Designing a Minibinder Against an HPt Domain, One Design at a Time

Our target was an HPt domain-containing protein from Gammaproteobacteria, and the stretch we used may be one domain of it. HPt domains typically pass phosphate groups along bacterial signalling relays.

Target sequence: MSQTAMDAGAFAEMKELMGSSFIEIITMCLQNLPEQLIQVEAAIKSQDADALFNVAHKMKSSCGSIGAFGLAKKIEVIELIGRDGTTNVSEQAYEELLSSATQVISILTAELATDGT

The binder was a 93-residue minibinder, and this is where it began.

Starting sequence: PKMSNSEKIKEGQEVFQILYQKIKNGEEIEEIKEEAKEEFKNIFGDDDEEFLEEIEDYLDEDDFDENDILFATIPVPQYLRAKLREEEEEEEE

Modelled complex:
Amino acid sequence: MSQTAMDAGAFAEMKELMGSSFIEIITMCLQNLPEQLIQVEAAIKSQDADALFNVAHKMKSSCGSIGAFGLAKKIEVIELIGRDGTTNVSEQAYEELLSSATQVISILTAELATDGT
Amino acid sequence: PKMSNSEKIKEGQEVFQILYQKIKNGEEIEEIKEEAKEEFKNIFGDDDEEFLEEIEDYLDEDDFDENDILFATIPVPQYLRAKLREEEEEEEE
């Protein structure tokens, strides 16, 4: 069974803990995640393992901070490949990353829409 | 002076906003990193040296931009709240 991309309890806890900073945090995530996904794809296409590691490493940390544990696990697969000096990301691993990231983006987008109204 | 975990959590929460404002004001990234380290040292003092070192090492990683620094502040209040929960559970036993 695949893990859900976002741990709802952890996300709610982060929202409560960070208070007034919560909106800035999820806004930054929505700005960063799509660009980071583009950087992952670019690193794979250019066979740049250091770039792959660096972007995945940052993605894993920020996703873990907001409670996106399922996404963080998919990112960790990518991170370890880059750390080993390759960009041999299977199509399945890449598709799972995209699917998980899309779920997180959807959740964050809905959260901002609720606060914006 | 030694802060309670509740006071440390409040201080940790404020670090995000302090750095966020410095970023909006266009301050240099190295100054923002040094401010983060200073704030965390003030919160932890001599306590939790392993955790403090991990955060400081993370802040010094290559290619860190301003957003990376802000995300690095979030684990601090999370860590402190987890400690507070552990202490409360130990007191109830």

The structures and the binding effects I describe were all computed, not measured, and any of them could be wrong.

In the starting model, the binder lay across helices of the target. From the binder's helix 1, F16 packed among target residues M18, S21, E24, I25 and M28, while Q17 hydrogen-bonded to S21, Q13 to the backbone of L17, and Y20 packed on E24. From helix 4, L70, F71 and I74 covered a greasy strip including M18, I25 and M28. Charges framed that strip: binder D68 paired with target K58, and binder R85 with target E13. Near K58, binder residues Y58, E61 and D63 reached S61, H57 and the K58 backbone region. Each design below changed one or more binder residues in the best version so far, which I'll call the template.

The first design carried Q17F + R85Q. In the template, Q17 on helix 1 hydrogen-bonded to target S21, and R85, near the end of helix 4, formed a salt bridge with target E13. The design was predicted to bind much more weakly, so the template stayed as it was. The model gave no trustworthy placement for the new side chains. Phenylalanine cannot make the hydrogen bond that Q17 made, which may have contributed, but the two replacements were not separated.

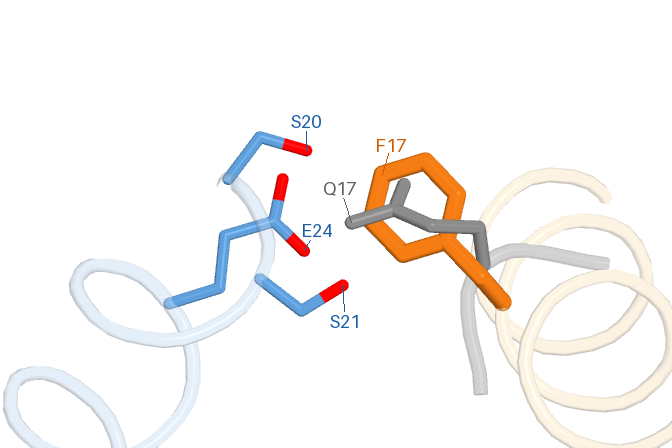
Close-up of Q17F, with the old side chain in gray, the new one in orange and target residues S20, S21 and E24 in blue. In every panel, a dashed line is a polar contact in that particular model; some don't hold up in repeat predictions, and the text doesn't count them.

Next came K8R + Y58E + N67D + I74V. K8, on helix 1, had no steady contact with the target. Y58, on helix 3, packed on and hydrogen-bonded to S61. N67, on helix 4, packed on M28 and hydrogen-bonded to N32, and I74, further along that helix, packed on M18, I25 and S65. Together the four were predicted to be neutral, and the template was kept. E58 held its hydrogen bond to S61, while D67 and V74 kept the contacts of the residues they replaced. F16 lost its packing on M28. The largely preserved interface probably explains the small effect.

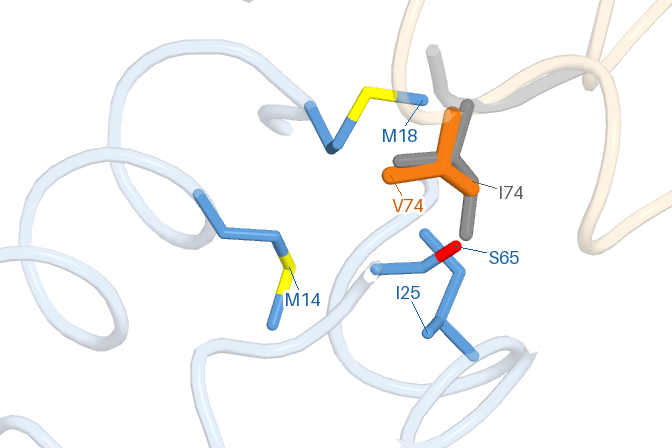
Close-up of I74V beside target residues M14, M18, I25 and S65.

The third design combined F16Q + F64L + P75I + R85L. F16 sat in the middle of the greasy strip, touching M18, S21, E24, I25 and M28. F64, in the loop before helix 4, only grazed K58, P75 only grazed S65, and R85 paired with E13. Predicted affinity fell sharply, and the template did not change. No reliable pose came back. Glutamine is polar where F16 offered an aromatic ring to mostly greasy neighbors, a likely part of the problem, though the other three replacements may share it.

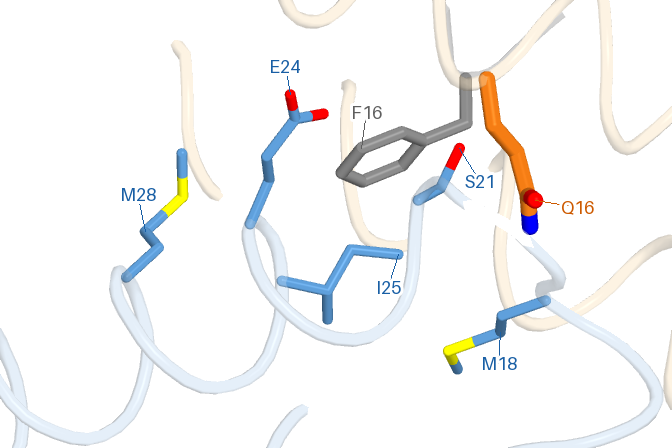
Close-up of F16Q with target residues M18, S21, E24, I25 and M28.

Then Q78T + R85K. Q78, on helix 4, packed on L17 and hydrogen-bonded to the backbone of S65, and R85 again held E13. The modelled interaction became far weaker, leaving the template in place. The new side chains could not be placed with confidence. Lysine keeps the positive charge at 85, so loss of charge cannot be the explanation here. Threonine is shorter than glutamine and may not have reached both of Q78's partners.

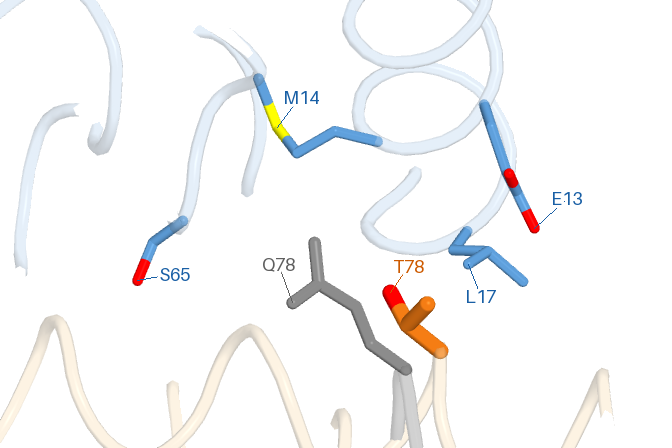
Close-up of Q78T and the target residues around it, E13, M14, L17 and S65.

The following design had Y20H + D65E + I74F + R85H. Y20 packed on E24 from helix 1, D65 in the loop lightly touched K58, I74 packed on M18, I25 and S65, and R85 paired with E13. This set was predicted to impair binding severely, so the template carried on unchanged. Again there was no dependable pose to read. Phenylalanine is larger than isoleucine and may have been too big for the space at 74, but with four replacements that remains a guess.

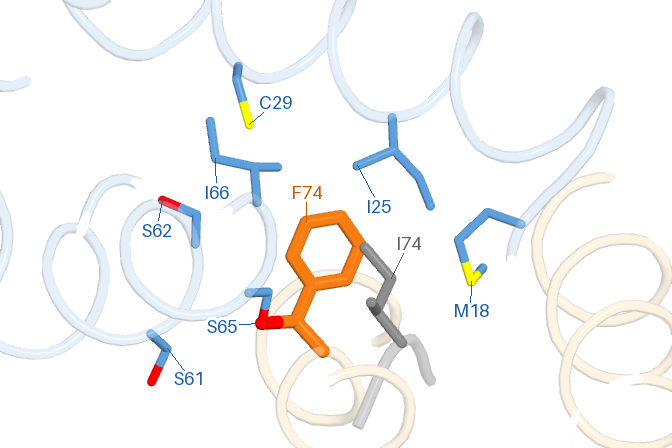
Close-up of I74F near target residues M18, I25, C29, S61, S62, S65 and I66.

D63A came alone. D63 sits in the loop ahead of helix 4, where its backbone hydrogen-bonded to target K58. On its own, the replacement was predicted to be strongly deleterious, and the template was retained. The model offered no convincing pose. Alanine still has a backbone that could make that bond, so the contacts don't explain the size of the drop.

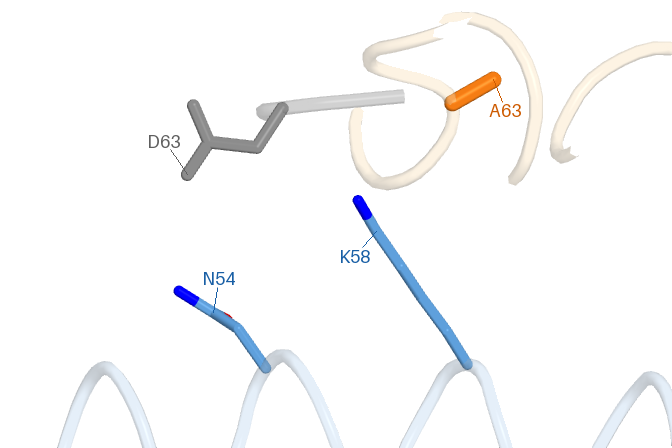
D63A laid onto the earlier design's pose, with target residues N54 and K58.

Another single replacement followed, N67S. N67, early in helix 4, packed on M28 and hydrogen-bonded to N32. This design was predicted to bind more tightly, and it became the new template. S67 kept the hydrogen bond to N32 but gave up the packing on M28. Serine is smaller yet still polar, so it may hold N32 while taking less room beside the methionine.

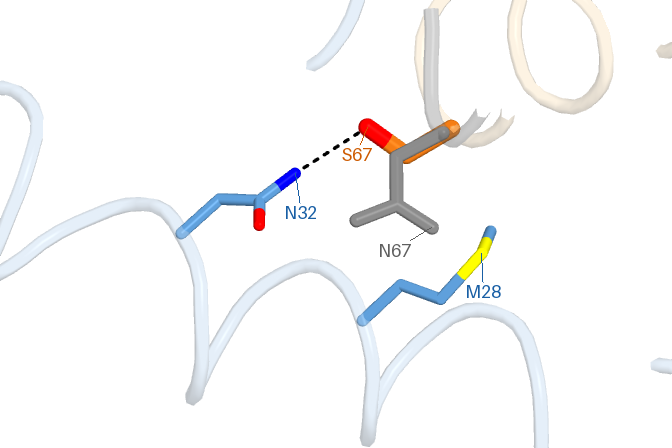
Close-up of N67S with target residues M28 and N32.

On that template, I74V was tested by itself. I74 still packed on M18, I25 and S65. Predicted affinity dropped a long way, and S67 alone was carried forward. No trustworthy pose was returned. Valine is slightly smaller than isoleucine and may fill this greasy spot less well. Even so, the same replacement had sat in a neutral combination earlier, so its effect seems to depend on its surroundings.

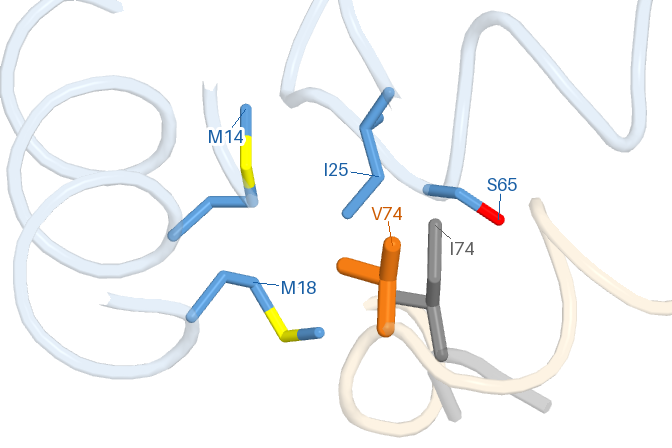
Close-up of I74V, here on the S67 template, with target residues M14, M18, I25 and S65.

The next design joined Q17A + D68R + F71I + Q78L. Q17 hydrogen-bonded to S21. D68, on helix 4, packed on K58 and formed a salt bridge with it. F71 packed on M28, C29 and S62, and Q78 touched L17 and the S65 backbone. The design was predicted to bind much more weakly, and the template held. Its pose could not be trusted. Arginine at 68 would set a positive charge against the positive K58, a plausible cause, though not an isolated one.

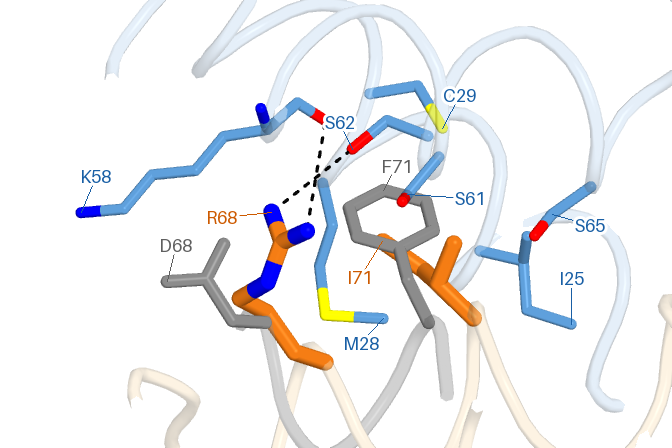
Close-up of F71I and D68R with target residues I25, M28, C29, K58, S61, S62 and S65.

After that came Y58E + I74V. Y58 packed on and hydrogen-bonded to S61 from helix 3, and I74 covered M18, I25 and S65. The modelled interaction got weaker, plainly though not drastically, so neither replacement was kept. This time the pose was readable: V74 kept all three contacts, P77 gained packing on M18, and E58 did little more than brush S61. The lost hold on S61 is the likelier reason, but the pair was not split.

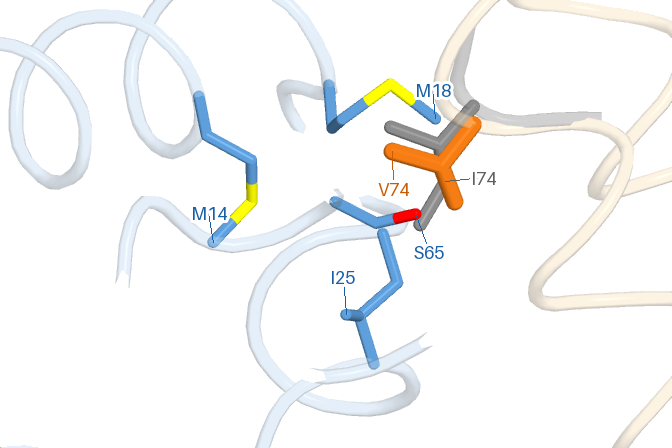
Close-up of I74V, made together with Y58E, beside target residues M14, M18, I25 and S65.

Q13K + Y58E + D68Y + L70I was next. Q13, on helix 1, hydrogen-bonded to the backbone of L17, Y58 held S61, D68 paired with K58, and L70 packed on M28. This design was predicted to impair binding badly, and the template remained. K13 kept its bond to the L17 backbone, I70 stayed on M28, and Y68 still packed on K58, but E58 only skimmed H57. Y20 gained M28, F16 lost E24 and M28, and E61 lost its hydrogen bond to H57. Tyrosine has no negative charge to pair with K58, which may be one cause among several.

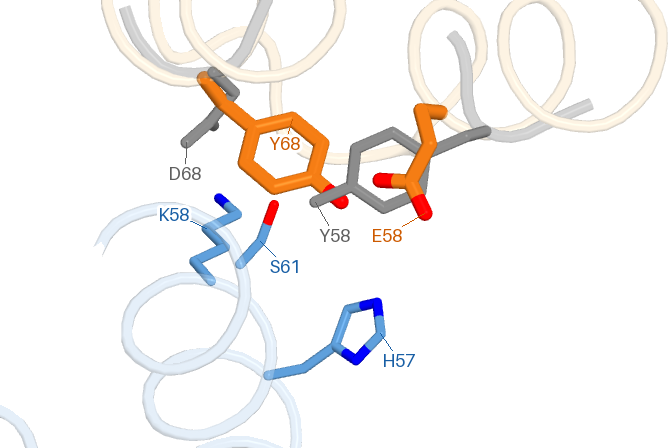
Close-up of D68Y and Y58E with target residues H57, K58 and S61.

R81E was a lone replacement. R81, late in helix 4, packed on L17. Predicted affinity fell heavily, and R81 stayed in the template. The model settled on no dependable pose. Glutamate reverses the charge close to the acidic target residues E13 and E16, so repulsion is a reasonable guess.

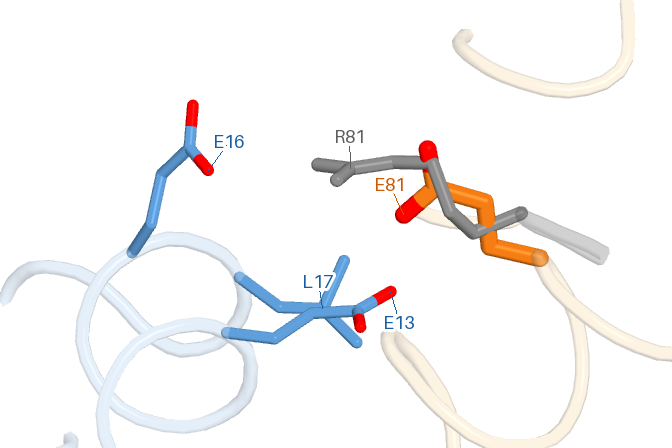
R81E laid onto the earlier design's pose, with target residues E13, E16 and L17.

E61F also stood alone. E61, in the loop after helix 3, hydrogen-bonded to H57. The replacement was predicted to be strongly deleterious, so E61 was kept. Yet F61 packed on F53, N54, H57 and K58, more neighbors than E61 had. The contacts alone don't explain the result.

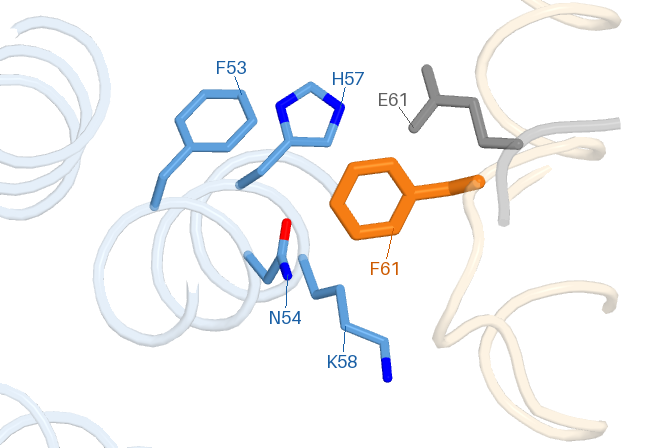
Close-up of E61F with target residues F53, N54, H57 and K58.

Then I9V + Y58E + E61F + P77T. I9, on helix 1, barely met L17. Y58 held S61, E61 hydrogen-bonded to H57, and P77, on helix 4, packed on L17. Together these were predicted to improve binding, and all four entered the template. E58 now packed on and hydrogen-bonded to H57, F61 packed on F53, N54 and H57, and T77 touched L17 and M18. V9 stayed at the edge. Elsewhere, D63 reached N54, F64 packed on H57, and R81 hydrogen-bonded to the backbone of E13. The broader contact around H57 may account for the gain, but no single replacement can claim it.

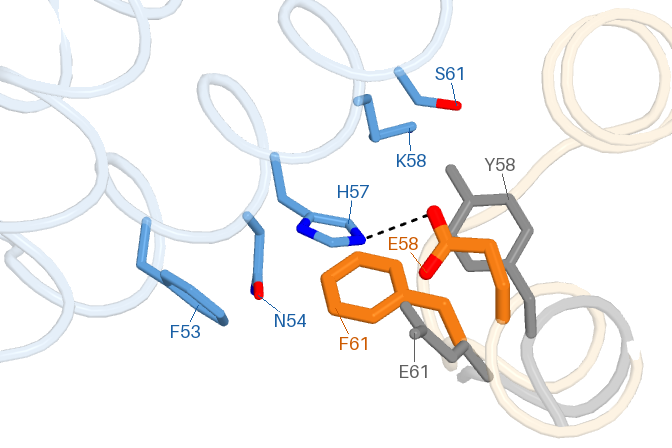
Close-up of E61F and Y58E with target residues F53, N54, H57, K58 and S61.

On this template came Y20L + D63A. Y20 packed on E24. D63 now packed on and hydrogen-bonded to N54, and its backbone still bonded to K58. The pair was predicted to bind more tightly, and both replacements were carried forward. L20 kept its packing on E24, while A63 kept the packing on N54 and the backbone bond to K58, losing only the hydrogen bond to N54. These contacts don't show where the gain came from, and the two were not tested apart.

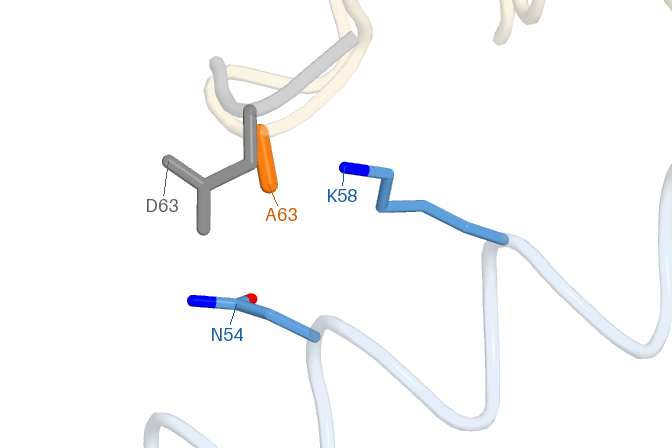
Close-up of D63A, made together with Y20L, with target residues N54 and K58.

F61M + F64V + D68S + I74V followed. F61 packed on F53, N54 and H57, F64 on H57 and K58, D68 formed its salt bridge with K58, and I74 covered M18, I25 and S65. The modelled interaction became much weaker, and the template was left alone. No reliable pose emerged. Two aromatic rings near H57 were lost at once, which may have hurt, though D68 and I74 changed too.

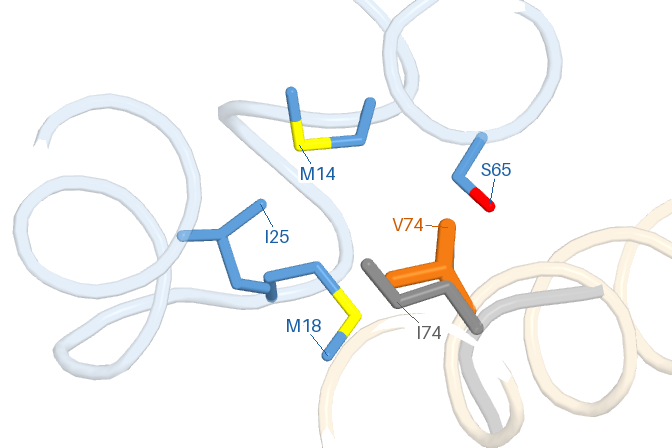
Close-up of I74V, one of four replacements in this design, with target residues M14, M18, I25 and S65.

Last came K2G + K10E. K2, near the start of the chain, and K10, on helix 1, had no steady contact with the target. The pair was predicted to be neutral, and the template was not changed. Neither G2 nor E10 found a steady partner, which fits positions outside the interface.

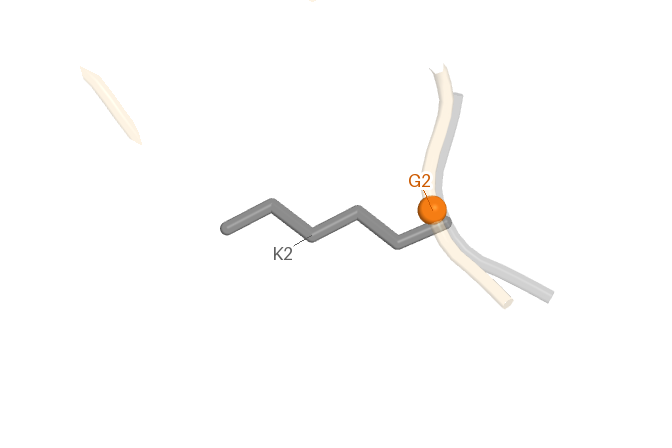
Close-up of K2G, with no target residue near enough to be drawn.

The best design was therefore the one that had gained Y20L + D63A. Against the start it carried I9V + Y20L + Y58E + E61F + D63A + N67S + P77T, and it was predicted to bind far more tightly.

Final sequence: PKMSNSEKVKEGQEVFQILLQKIKNGEEIEEIKEEAKEEFKNIFGDDDEEFLEEIEDELDFDAFDESDILFATIPVTQYLRAKLREEEEEEEE

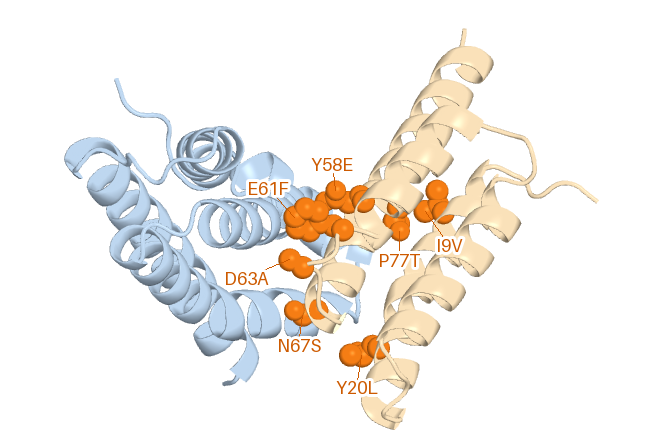
The whole final complex, target in pale blue and binder in pale orange, with side chains that differ from the start shown as orange spheres.

So what does this target seem to want from a binder? At its greasy strip of M18, I25 and M28, the predictions favor large nonpolar side chains: F16, L70, F71 and I74. Isoleucine was the best choice seen at 74. Valine there ranged from neutral in company to strongly harmful alone, and phenylalanine appeared only in a poor combination.

Around the strip, the predictions favor polar side chains that reach specific partners: Q13 for the L17 backbone, Q17 for S21, and Q78 for L17 and the S65 backbone. At 67, small, polar serine did better than asparagine while still holding N32.

Charge should complement the target. A negative residue at 68 suits K58, and every design that lost it fared badly, always alongside other changes. Near E13 and E16, keep R81, since glutamate there was strongly harmful by itself. Keep R85 too: glutamine, leucine, lysine and histidine all appeared in poor designs, though never alone.

Around H57, the final model used E58, F61 and F64 together. Here, avoid judging a replacement out of context. E61F alone and D63A alone were each predicted to be strongly harmful, yet each later joined a combination predicted to help. For those two positions, the predictions favor the set, not any one member of it.